Minibinder designs against a Rhodospirillaceae STAS domain-containing protein

The target is a STAS domain-containing protein from Rhodospirillaceae.

Target sequence: MKITVNEEAGGLNVLLDGVLDFSASTEFKKLVQRLVMSKGKRLTFDLARVSRIDSVGLGLLHIAREELGDNAQRVRLISAQSGVMRMLELTEAGNDFDIVP

Starting binder sequence: SIRRFIRRFRKQAREAIRFIKRLRKVEGEDEEEAEEIREKLEKIIKELNDLFDEAIKEIEKSGDKKEFIRLLRAILILAGRILYSLAA

Predicted structure:
Amino acid sequence: MKITVNEEAGGLNVLLDGVLDFSASTEFKKLVQRLVMSKGKRLTFDLARVSRIDSVGLGLLHIAREELGDNAQRVRLISAQSGVMRMLELTEAGNDFDIVP
Amino acid sequence: SIRRFIRRFRKQAREAIRFIKRLRKVEGEDEEEAEEIREKLEKIIKELNDLFDEAIKEIEKSGDKKEFIRLLRAILILAGRILYSLAA
Repeated sequence: MKITVNEEAGGLNVLLDGVLDFSASTEFKKLVQRLVMSKGKRLTFDLARVSRIDSVGLGLLHIAREELGDNAQRVRLISAQSGVMRMLELTEAGNDFDIVP
Repeated sequence: SIRRFIRRFRKQAREAIRFIKRLRKVEGEDEEEAEEIREKLEKIIKELNDLFDEAIKEIEKSGDKKEFIRLLRAILILAGRILYSLAA
């Protein structure tokens, strides 16, 4: 899993590249710890390059929401591909995230 | 039935919470015990993945669709919390 953070005028855009599963855990924890220092900025995960996600990967996204989320501005998930989008739909992730295809 | 899924989840959740608390206490002090706990938490992750996959199959069959979705969400949050605790 490769993670790229871009700071934009509207917040933080996080590009996830690879498989979002158990193997992503170390890099993802480093990301969360880094971003705690950037409180108050809206967080977007760009899922265009996520080839596969499992229950653990979904769990990591929820941890980011819990640790970094802002009640006024929900964490946004953009550009999910078909397999990843299906997992988001099956778990009704739209109840917790702002999802943009 | 959803009862057996809830029982399996609750068993795993109770063990995971206990192990996470213990890991935080012994990490850096008793690394032999810390590694044993990490192995148990990894086993719990595997069991949660299995439970998740089984529960997904039941959503399409069950009249308890809302309860299964709540269970799925509880499973993935716990799995994420465990994995976050294990990560360096």

All structures and binding changes described here are computational predictions, not experimental observations.

Design 1. F52->L/A87->E scores far below the starting binder, which is the current lead. In the lead, F52 rests against target S55, M87 and T91, while A87 touches target S25 and K29. The variant has no reliably modelled binding position, so its contacts cannot be read and neither substitution can be singled out.

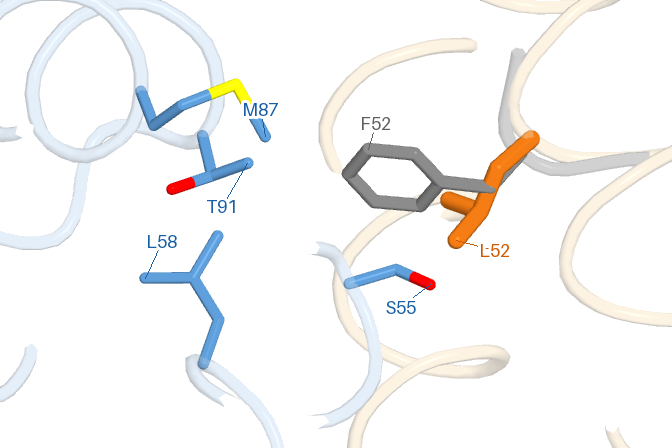
F52->L overlaid on the earlier design's pose near target S55, L58, M87 and T91, with the old side chain gray, the new one orange and target residues blue. Throughout, dashed lines are the polar contacts of just the one model drawn; some don't hold up in repeat predictions, and the text doesn't count them.

Design 2. I45->F/F52->W scores about level with the current lead. Binder F45 keeps the contact with target F22 and adds V56, while W52 retains target S55 and M87 but loses T91. Larger aromatic side chains seem to fit here as a pair, with gains and losses perhaps cancelling. The starting binder remains the lead.

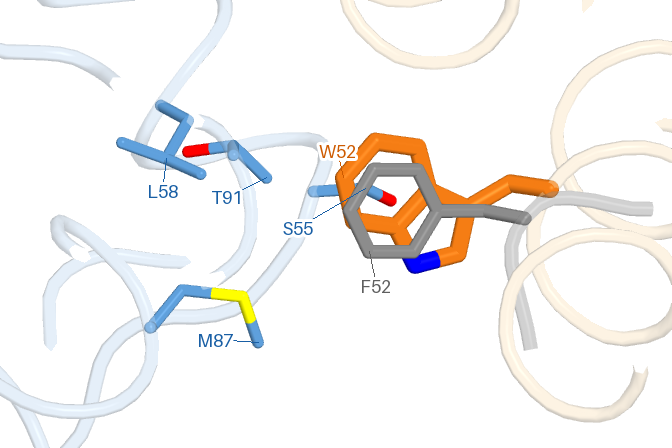
F52->W beside target S55, L58, M87 and T91.

Design 3. E60->K is expected to leave affinity essentially unchanged. Binder E60 forms a salt bridge with target R86, whereas K60 finds no lasting partner. Since even a charge reversal is tolerated, that bridge probably contributes little. The substitution is not kept.

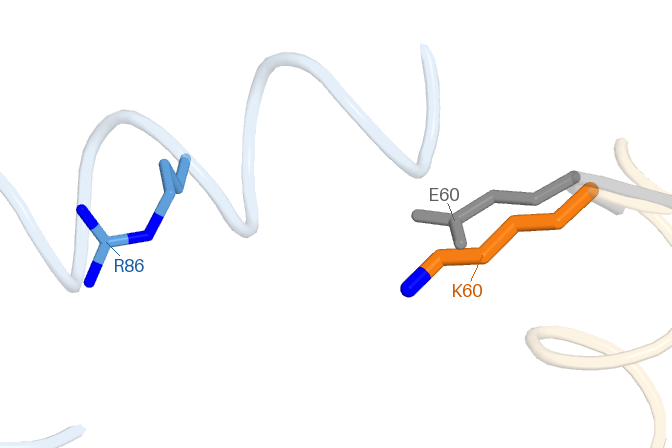
E60->K with target R86.

Design 4. F52->L/A87->D is expected to reduce affinity sharply. As in design 1, the binder cannot be placed on the target with confidence. Both designs trade the ring at binder position 52 for a smaller side chain and put an acid at 87, so lost packing, a poorly accommodated charge or both could be responsible.

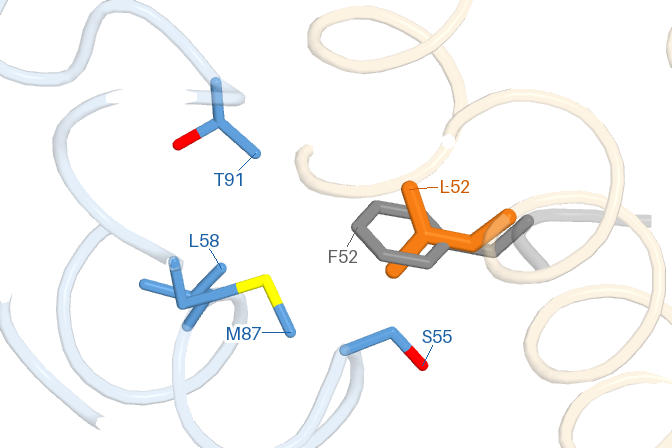
F52->L near target S55, L58, M87 and T91.

Design 5. N49->Q scores far above the current lead and replaces it. Binder N49 donates or accepts a hydrogen bond at target S55; the longer Q49 instead lies against target V56. Elsewhere, binder I56 reaches target L90, and binder K65 hydrogen-bonds to the backbone of target E89 and L90, while binder I45 loosens from target F22 and binder R73 loses its bond to the target E92 backbone. The extra methylene may let the binder settle differently, spreading the benefit beyond the substituted site.

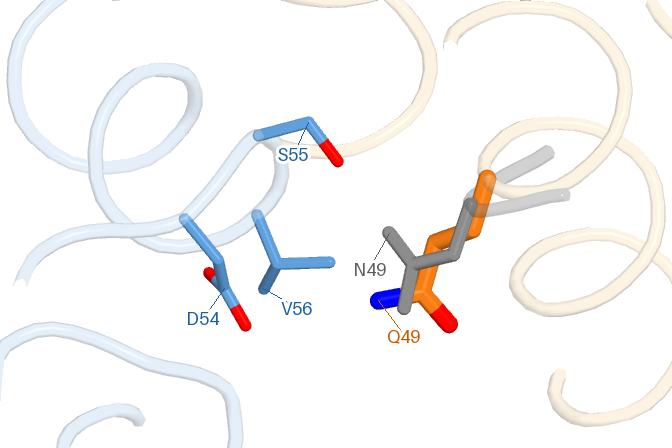
N49->Q alongside target D54, S55 and V56.

Design 6. With L76->I, the binder scores on a par with the current lead. Isoleucine keeps the contacts with target L58, H62 and T91 but gives up S55, so either hydrophobic shape seems acceptable. Binder I45 returns to target F22, and binder K65 lets go of target E89 and L90, evidently at little net cost. The lead still carries N49->Q alone.

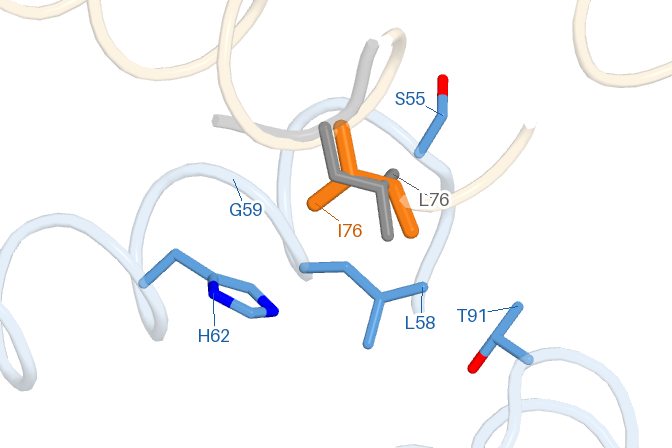
L76->I among target S55, L58, G59, H62 and T91.

Design 7. A large drop in affinity is expected from Q49->M. Methionine touches target V56 just as glutamine does, but binder K65 loses its hold on target E89 and L90. Design 6 tolerates that same loss, so the contacts do not fully explain the result. A polar amide may suit this spot, near target D54 and S55, better than a nonpolar chain of similar length.

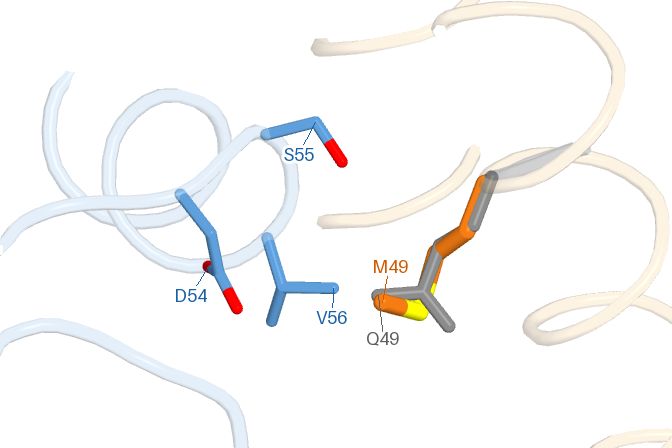
Q49->M next to target D54, S55 and V56.

Design 8. D64->K makes no appreciable difference to predicted affinity. This binder loop position has no persistent target contact with either charge, which probably explains its tolerance. Binder I45 and E60 regain their contacts with target F22 and R86 without a net benefit, and the lead is unchanged.

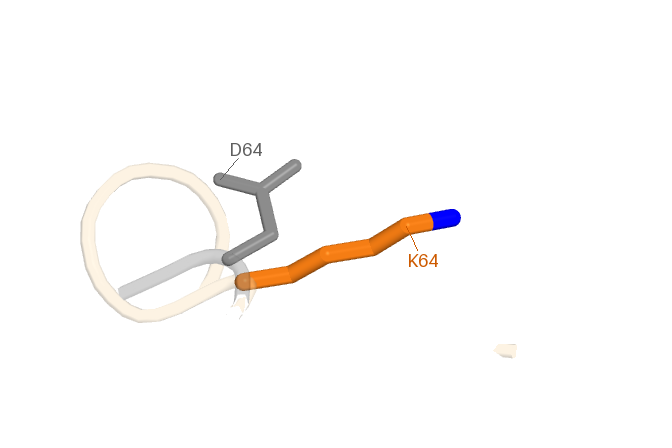
D64->K, with no target residue close enough to be drawn.

Design 9. I45->Y/A87->I scores well below the current lead. Binder I45 only grazes target F22 and V56, whereas Y45 presses on V56; I87 keeps alanine's contacts with target S25 and K29. Meanwhile binder Q49 loses target V56, F52 loses target T91, and K65 loses its bond to target E89. The tyrosine may displace Q49, or the added bulk at 87 may shift the binder; the pair does not separate these possibilities.

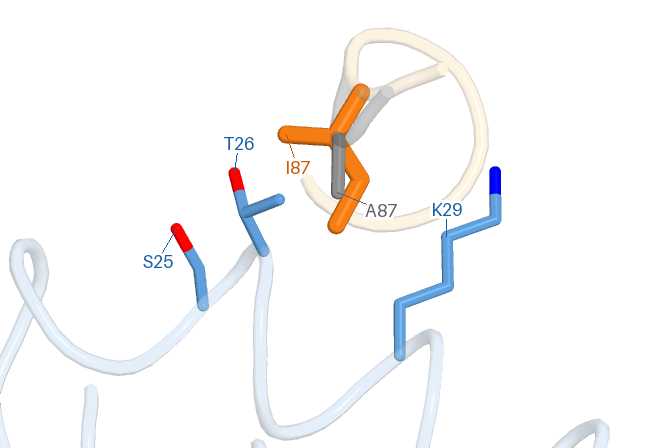
A87->I by target S25, T26 and K29.

Design 10. R81->W/L83->F is expected to weaken binding greatly. Binder R81 lies across target I63 and forms salt bridges with E66 and E67; tryptophan cannot pair with those acids and only brushes I63. Binder F83 keeps target F22 and S25 but exchanges L60 for V56, and binder K65 again detaches from target E89 and L90. Lost charge pairing and crowding at 83 are both plausible causes.

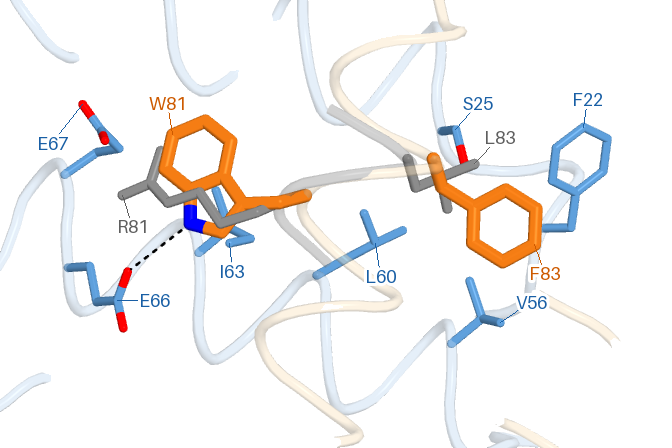
R81->W/L83->F with target F22, S25, V56, L60, I63, E66 and E67.

Design 11. I77->T falls far below the current lead in score. Binder I77 sits against target H62, while the smaller, more polar threonine loses that contact and makes only a glancing one with E66. The binder K65 contacts with target E89 and L90 also disappear. This single substitution suggests that hydrophobic packing against the histidine ring matters.

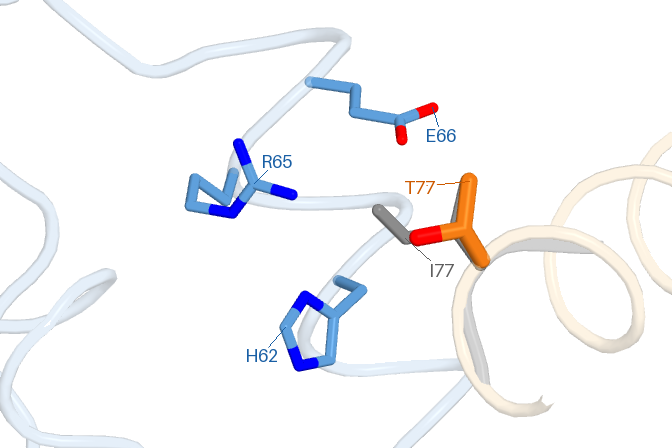
I77->T near target H62, R65 and E66.

Design 12. For I77->Y/R81->M, the expected reduction in affinity is large. Binder Y77 still meets target H62, but M81 forfeits the salt bridges to target E66 and E67 and scarcely reaches I63. Binder R73 gains bonds to the backbone of target T91 and E92 as K65 loses its own to E89 and L90. Removal of R81 is shared with design 10 and is a likely contributor, though the tyrosine may also fit poorly.

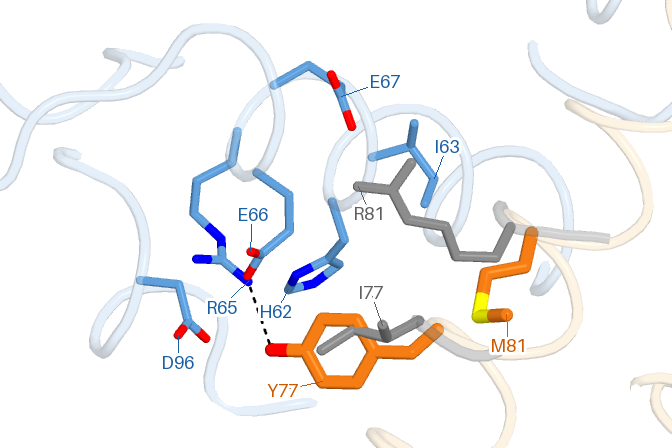
I77->Y/R81->M facing target H62, I63, R65, E66, E67 and D96.

Design 13. I77->H/Y84->V scores much lower than the current lead. Binder H77 trades packing on target H62 for a hydrogen bond to E66. Binder Y84 spans target K29, V32 and I63 and makes a backbone hydrogen bond with K29, whereas valine retains only I63. Binder R73 and K65 shift as in design 12. Both substitutions give up packing, which the new hydrogen bonds apparently cannot offset.

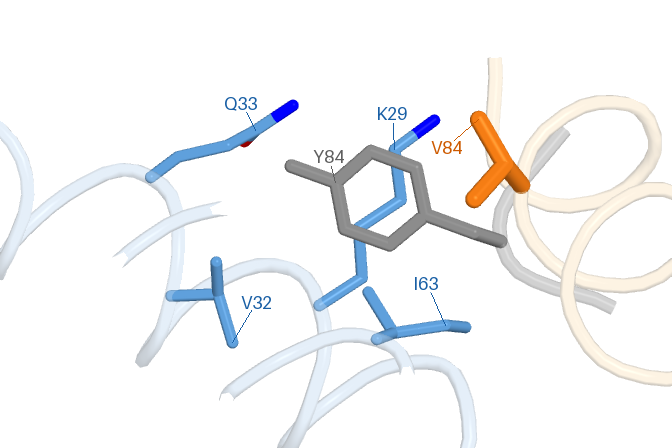
Y84->V opposite target K29, V32, Q33 and I63.

Design 14. I77->L/A88->G is expected to reduce affinity substantially. Binder L77 keeps target H62 and adds E66, and position 88 is in marginal contact with target T26 before and after, so the local contacts offer little explanation. Farther away, binder I56 loses target L90 and K65 loses its backbone bonds. Isoleucine's particular shape may matter at 77, or glycine may loosen the binder's C-terminal end.

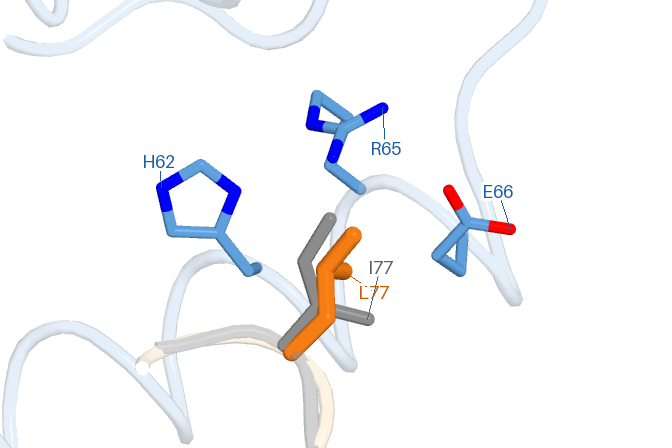
I77->L against target H62, R65 and E66.

Design 15. A87->Q scores far below the current lead. Glutamine preserves alanine's contacts with target S25 and K29 and adds hydrogen bonds to S25 and T26, yet binder K65 comes away from target E89 and L90. A larger side chain here may pull the binder out of its preferred position despite the local gains. That reading also fits the glutamate, aspartate and isoleucine variants, although each of those has a second substitution.

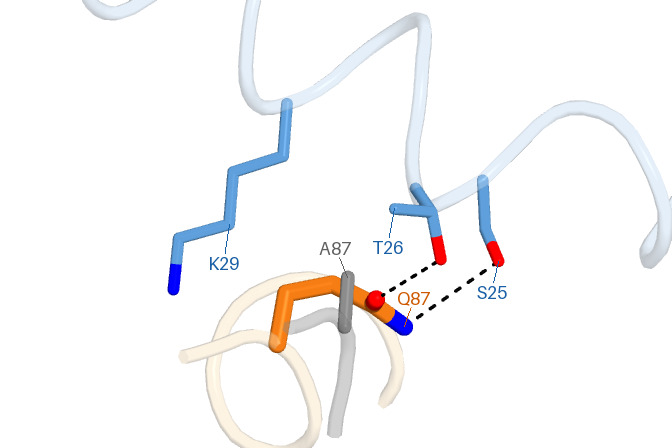
A87->Q beside target S25, T26 and K29.

Design 16. R73->F is expected to reduce affinity, though less severely than the preceding substitution. Binder R73 forms a salt bridge with target D96 while sitting close to the like-charged target R65. Phenylalanine removes that repulsion and contacts target H62, R65 and D96, but gives up the bridge, and binder K65 stops packing against target L90. The charge pair appears to be worth more than the added packing.

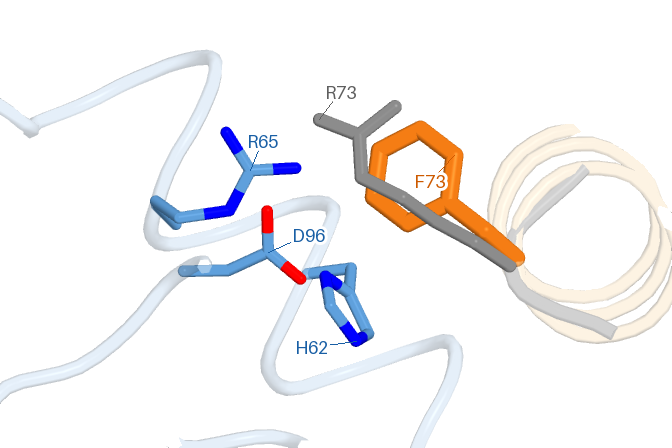
R73->F with target H62, R65 and D96.

Design 17. L76->I/L83->A scores above the current lead and takes its place. Binder I76 behaves as in design 6, and A83 keeps target F22 while releasing leucine's contacts with S25 and L60. Binder Q49 gains a hydrogen bond to target D54, I45 and E60 re-engage target F22 and R86, and R73 packs less against target D96 but keeps its salt bridge. Because L76->I alone is neutral, the gain probably comes from L83->A, at least in this combination. A smaller side chain may let the binder seat more comfortably, consistent with the poor score of the design carrying F83.

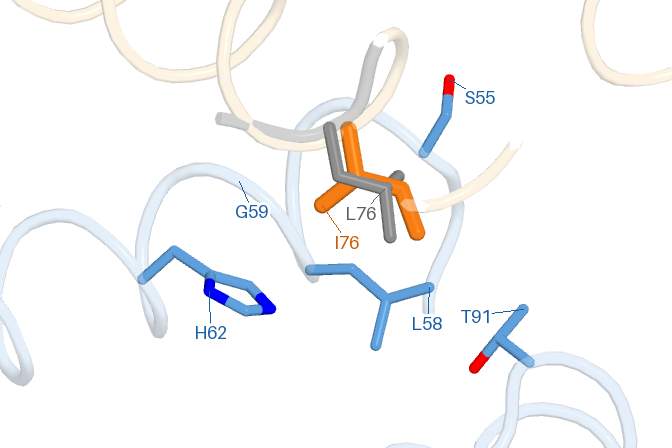
L76->I surrounded by target S55, L58, G59, H62 and T91.

The best design overall is design 17, which carries N49->Q/L76->I/L83->A. It scores far above the starting binder, and its interface is modelled with confidence.

Final binder sequence: SIRRFIRRFRKQAREAIRFIKRLRKVEGEDEEEAEEIREKLEKIIKELQDLFDEAIKEIEKSGDKKEFIRLLRAIIILAGRIAYSLAA

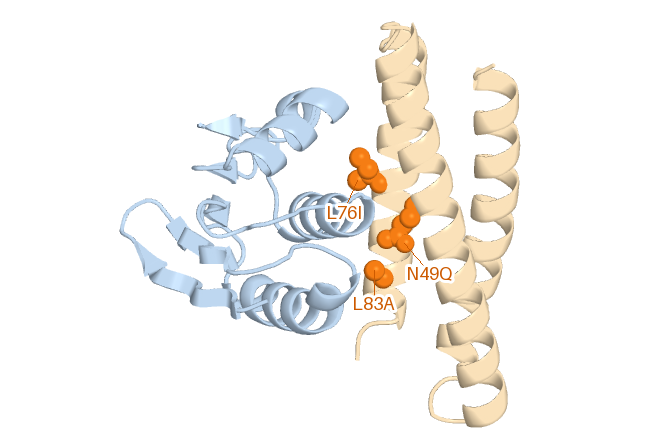
The whole final complex, with the target pale blue, the binder pale orange and the side chains that differ from the start as orange spheres.

Against this target, the predictions favor closely fitted packing by the binder's second and third helices, supported by a few polar contacts. The clearest preferences are glutamine at binder position 49, beside target D54 and V56, and isoleucine at 77, against target H62. Small side chains are favored at 83, facing target F22, and at 87, facing target S25 and K29. Position 76 accepts leucine or isoleucine against target L58, H62 and T91. Aromatic residues look worth keeping at 52, over target S55 and M87, and at 84, over target K29, V32 and I63, although both are tested only in paired substitutions.

The predictions also favor arginine at binder position 73 for target D96 and, again on paired evidence, at 81 for target E66 and E67. Binder K65 reaching target E89 and L90 accompanies both improvements, but it is not tested directly and its loss is not always costly. Charge at binder positions 60 and 64 matters little. The changes to avoid are enlarging 87, making 49 nonpolar, shrinking 77 to a polar residue and exchanging either arginine for a hydrophobic side chain. Extra local contacts are no guarantee of higher predicted affinity, so each substitution is best judged by its effect on the whole interface.